The starting design is a 64-residue minibinder that lays its second and third helices against the target, a eukaryotic ADF-H domain-containing protein.

Target sequence: MESGIKVPQETIQVFNQMKLKKSCRYLILGISGDVVTVVNQGSGEVDELYDALPKDDCAFVLYDTGRYVVLFMYASPSAPTNSRTIYSTTKQTVEKSLEGSKVYKHLVEDKDEITEALKC

Starting binder: SKSRGELAFDALVEAVRENKSKYRVFRLFHNFIEILNGKEYPSEIEKIQYKLAIIIFQRFKDAH

The site centres on a helical stretch of the target from T81 to E95, with strand residue A75 and loop residues around L107 alongside. The binder's second helix brings F26, F29, H30 and I33 onto this surface, while its R27 and E34 form salt bridges. Its third helix sets F57 and Q58 near target T81. Nothing here was measured: the structures and the binding outcomes are all computed. Each trial alters the parent sequence, meaning the best design so far, and is judged against it.

Trial 1 is F29N, in the second helix, where the phenylalanine rests on target T85. With F29N included, the binder is predicted to underperform the parent sequence. No reliable bound arrangement emerges, so there are no new contacts to read, but a small polar amide probably cannot cover the threonine's methyl group as the ring does.

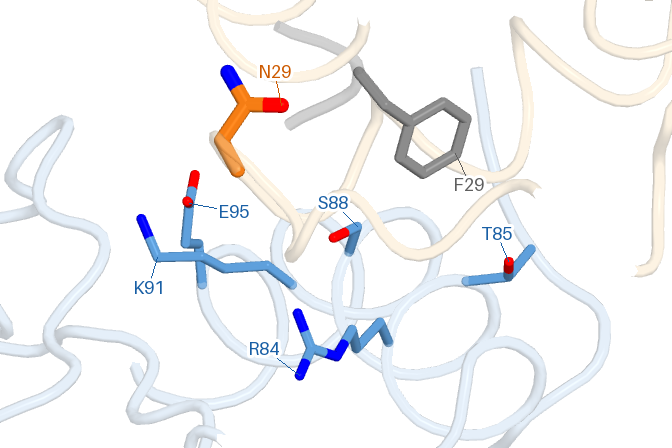
F29N overlaid on the parent's pose, with the old side chain gray, the new one orange, and target R84, T85, S88, K91 and E95 blue. Throughout, dashed lines are the polar contacts of just the one model drawn; the text follows the consensus of the predictions, so the two can differ.

Trial 2 makes F60L at a third-helix position with no consistent target contact. The variant is modelled as a worse binder than the parent sequence, and its placement is uncertain. Contacts do not explain this; the ring may support the binder's own fold.

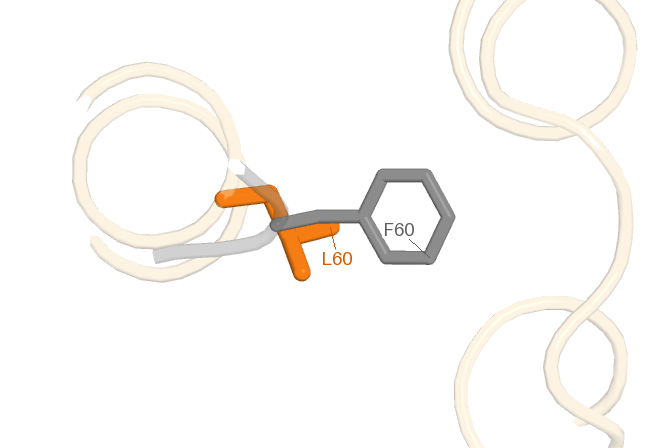
F60L overlaid on the parent's pose, with no target residue near enough to draw.

Trial 3 is H30D+E34S, in the second helix. Binder H30 hydrogen bonds to target S88 and lies against L107, while binder E34 forms a salt bridge with target K91, close to the like-charged E95. The predictions have this variant underperforming the parent sequence. It cannot be placed with confidence. Both replacements are shorter and may fall short of their partners, though their effects cannot be separated.

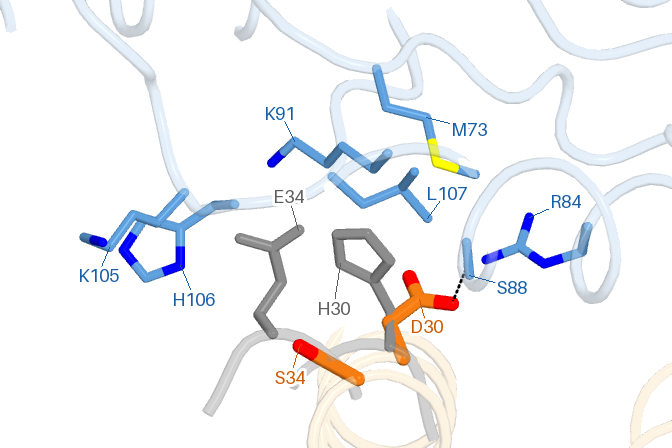
H30D+E34S near target S88, K91 and L107.

Trial 4, K61M, replaces a third-helix lysine that only grazes target T81. Predicted affinity rises greatly over the parent sequence, and K61M is carried forward. The methionine settles against target T81 and R84. It likely offers a flexible nonpolar surface to the threonine methyl and the arginine's aliphatic stem, while removing a positive charge near that arginine.

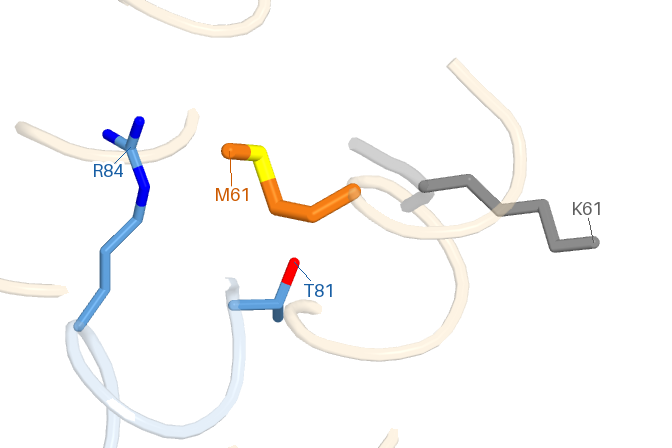
K61M beside target T81 and R84, with the old binder overlaid on the new pose.

Trial 5 is R27V. This second-helix arginine lies on target L107, hydrogen bonds to its backbone, and forms salt bridges with target E109 and E113. The computed effect on binding is unfavorable relative to the parent sequence. Valine keeps only a light touch on L107. The lost polar contacts need not be the cause, since a short, beta-branched side chain also suits a helix poorly.

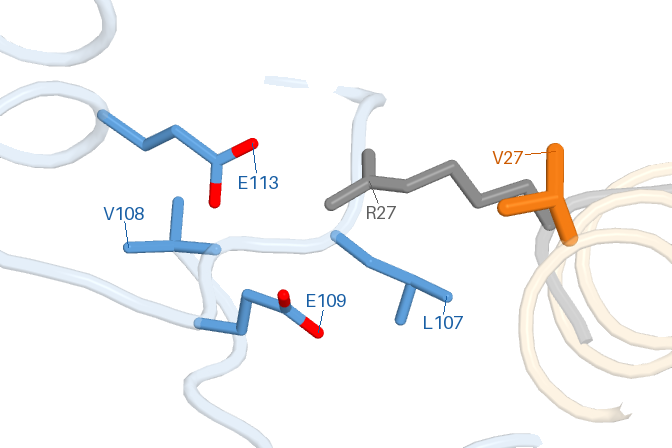
R27V with target L107, V108, E109 and E113.

Trial 6, F57Y, adds a hydroxyl to the third-helix ring that sits against target T81 and R84. As long as F57Y is present, the binder is expected to fall far behind the parent sequence. Tyrosine keeps both partners, but binder M61 comes off target R84, and binder D62 loses a hydrogen bond to target T81. Accommodating the hydroxyl seems to disturb the neighboring packing.

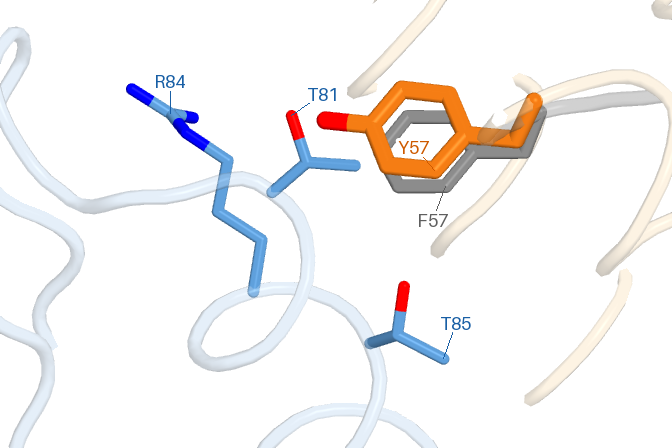
F57Y with target T81, R84 and T85.

Trial 7 combines F26R+N31H in the second helix. Binder F26 nestles among target A75, R84 and L107, whereas binder N31 has no steady partner. This variant is predicted to be a far worse binder than the parent sequence. It has no dependable pose. Putting a positive charge into a largely nonpolar patch beside target R84 is a plausible cause, but N31H may contribute.

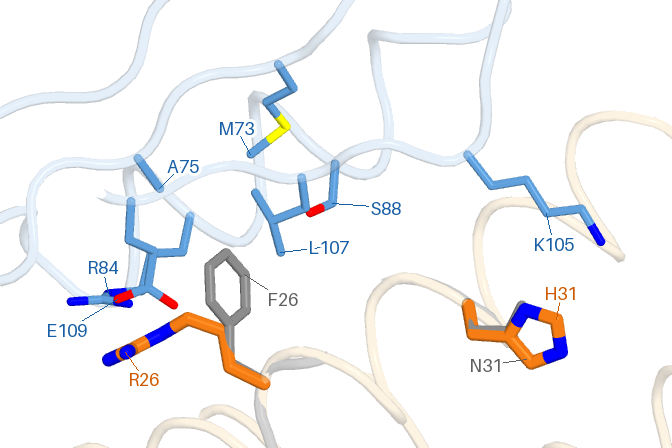
F26R+N31H overlaid on the parent's pose, near target A75, R84 and L107.

Trial 8 tries R27M, again replacing the arginine that engages target L107, E109 and E113. The binder with R27M roughly matches the parent sequence in predicted binding, and the arginine stays. Methionine merely brushes L107 and makes no salt bridges, so those bridges appear dispensable. Valine's shortfall more likely reflects its shape or low helix propensity, as methionine and arginine are both long and comfortable in helices.

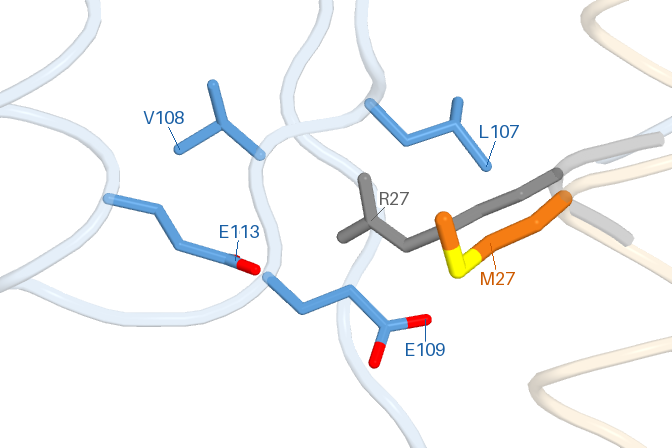
R27M with target L107, V108, E109 and E113.

Trial 9 is F26Q+E34W, altering both the ring that contacts target A75, R84 and L107 and the glutamate paired with target K91. Computed affinity drops sharply from that of the parent sequence. The binding geometry is unresolved. Glutamine probably fills the ring's place poorly, and tryptophan adds bulk where a charge pair was, but either change could dominate.

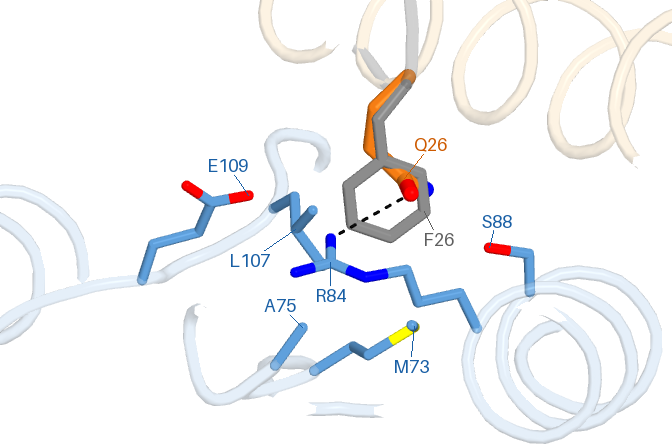
F26Q among target A75, R84 and L107.

Trial 10 makes L36V, shortening a second-helix leucine that has no lasting contact with the target. The modelled effect on binding is favorable, and L36V joins K61M in the parent sequence. Valine just reaches target M1, and binder Y50 gains contact with target T89. So light a touch explains little; a small adjustment in how the binder's helices sit may matter more.

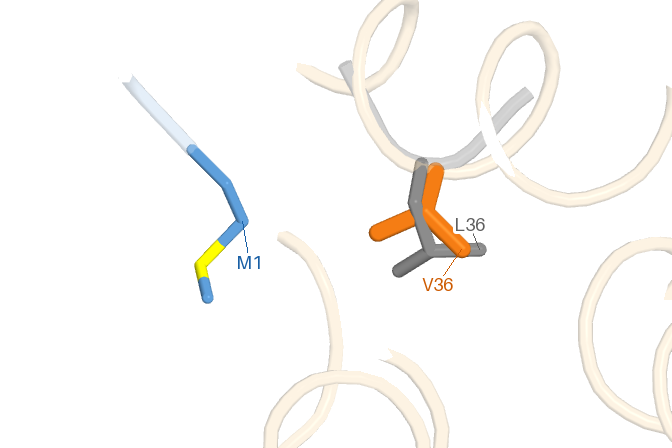
L36V near target M1.

Trial 11, M61V, replaces the methionine lying across target T81 and R84. With M61V in place, the binder is expected to underperform the parent sequence. Valine holds T81 but loses R84, and contacts elsewhere rearrange in both directions. Taken with the lysine, this suggests that the position needs reach as well as nonpolar character.

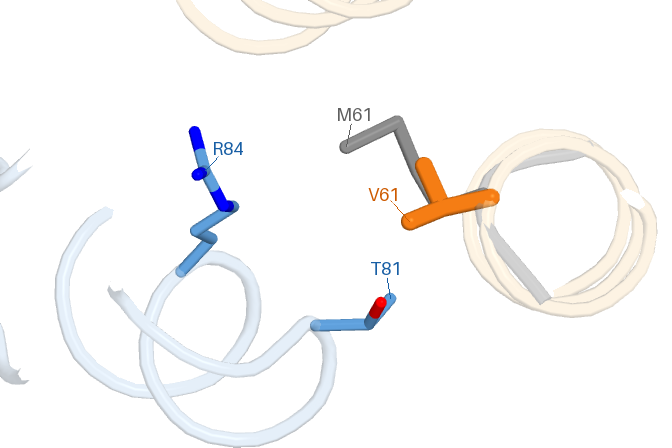
M61V with target T81 and R84.

Trial 12 is F57M+D62S, in the third helix. Binder F57 leans on target T81 and R84, and binder D62 now only skims T81. The variant is computed to be a much worse binder than the parent sequence. Methionine makes just glancing contact with target T81 and T85, serine has no steady partner, and binder M61 again leaves target R84. Losing the flat ring may loosen this cluster, although the serine's share is unknown.

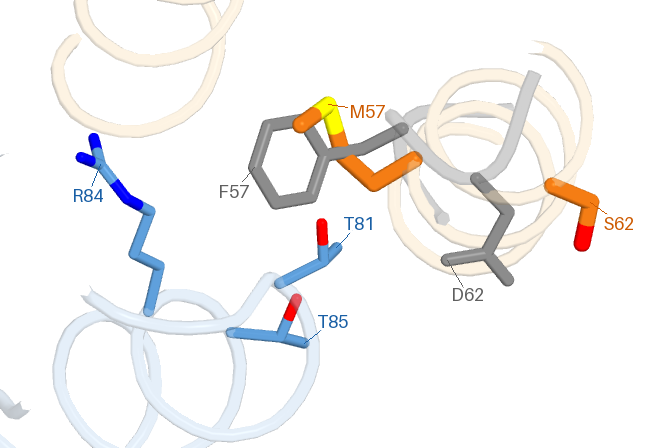
F57M+D62S with target T81, R84 and T85.

Trial 13, Q58I, replaces a third-helix glutamine that rests on target T81 and hydrogen bonds to N82 and T85. The binder with Q58I is predicted to trail the parent sequence. Isoleucine scarcely meets T81 and T85, and its side chain cannot form hydrogen bonds. This spot apparently prefers an amide that can satisfy the target's polar groups.

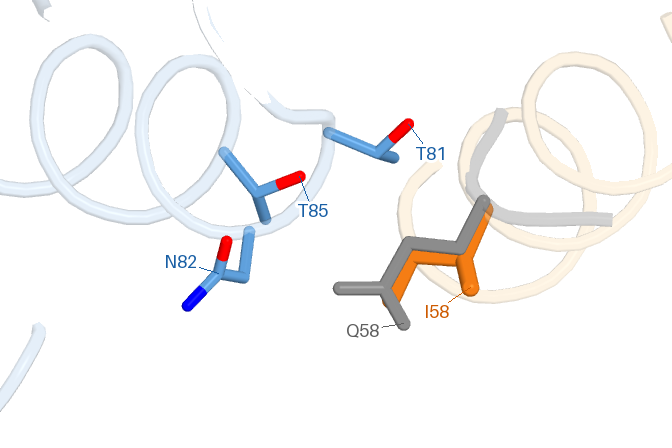
Q58I with target T81, N82 and T85.

Trial 14 is Y23E+D62N. In the second helix, binder Y23 now lies against target E109 and hydrogen bonds to E113; in the third, binder D62 lightly touches target T81. Predicted affinity increases over the parent sequence, and both changes are kept. The contacts give no clear reason, since the new glutamate sits near the like-charged E109 and the asparagine still only grazes T81. Binder H30 gains a hydrogen bond to the backbone of target K105, but that also appears in lower-ranked variants, and some packing is lost, including binder F57 on target T81. Neither change can be credited alone.

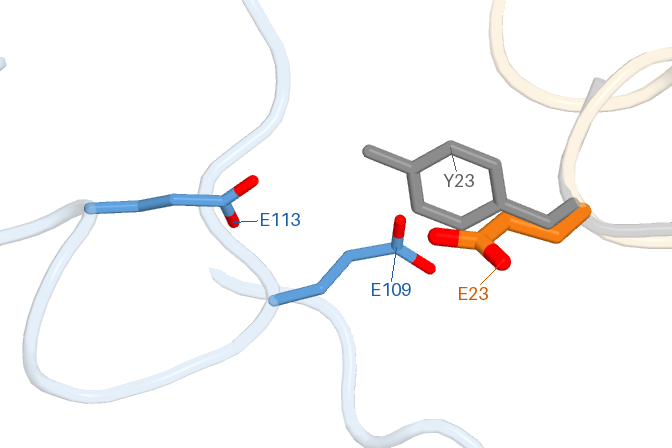
Y23E with target E109 and E113.

Trial 15 makes F57Y in this new background, where the phenylalanine rests on target R84 alone. Against the parent sequence, the predicted effect on binding is unfavorable. Tyrosine contacts both T81 and R84, and the second helix picks up contacts, yet binder M61 again loses target R84 and binder H30 loses its bond to target K105. The recurring loss at M61 suggests that the hydroxyl interferes with packing around the arginine.

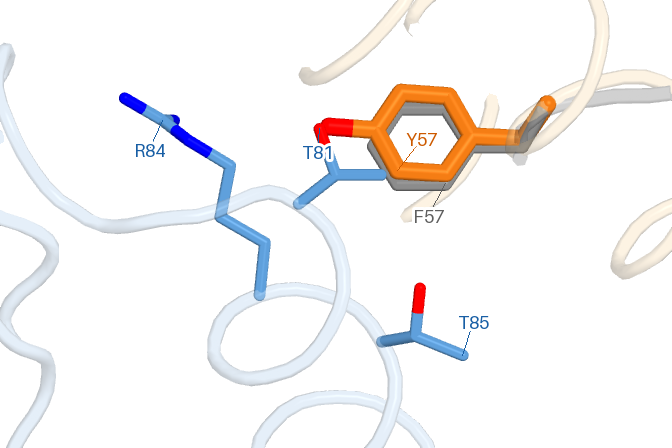
F57Y beside target T81, R84 and T85.

Trial 16, F57L, exchanges that same ring on target R84 for a branched aliphatic side chain. Carrying F57L, the binder is expected to fall far short of the parent sequence. Leucine contacts target T81 instead of R84, and binder Q58 loses its hydrogen bond to target T85. Hydrophobicity alone seems insufficient here; the arginine probably favors a broad aromatic face.

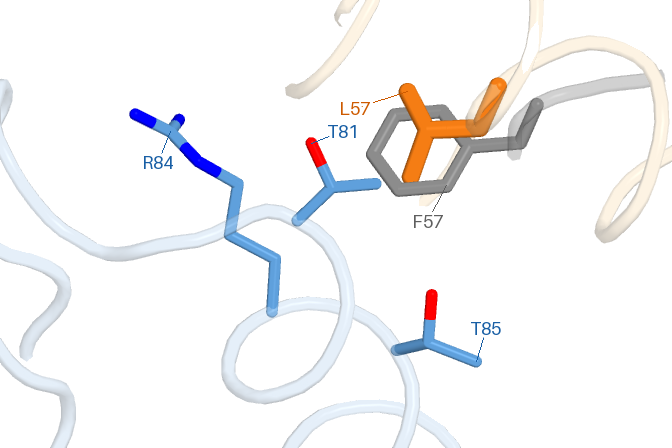
F57L with target T81, R84 and T85.

The best-ranked design is the one from trial 14, which carries Y23E+L36V+K61M+D62N. It is predicted to bind far better than the start, and its interface is modelled with confidence.

Final sequence: SKSRGELAFDALVEAVRENKSKERVFRLFHNFIEIVNGKEYPSEIEKIQYKLAIIIFQRFMNAH

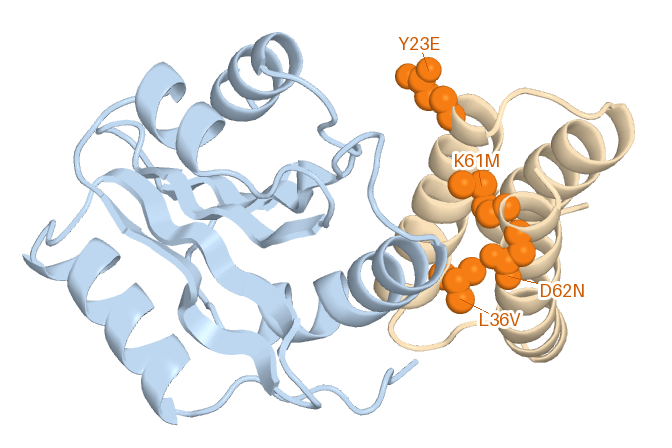
The final complex, with the target pale blue, the binder pale orange, and side chains that differ from the start shown as orange spheres.

For this target, the predictions favor nonpolar packing around its R84: phenylalanine at binder position 26, also covering target A75 and L107, phenylalanine at 57, and a long, uncharged methionine at 61. They also favor binder F29 over target T85 and S88, and the smaller valine at binder position 36. Polar groups belong where they have partners, with binder Q58 bonding to target N82 and T85, binder H30 to target S88, and binder E34 pairing with target K91. The evidence for binder F26, H30 and E34 comes only from paired changes, as does that for E23 and N62. Binder I33, N37 and Y50 complete the interface but are untested.

The predictions argue against tyrosine or an aliphatic residue at binder position 57, lysine or valine at 61, isoleucine at 58, and polar replacements for the rings at 26 and 29. Binder position 27 can do without its charge but appears to prefer a long side chain to valine, and F60 is worth keeping even though it makes no steady contact with the target.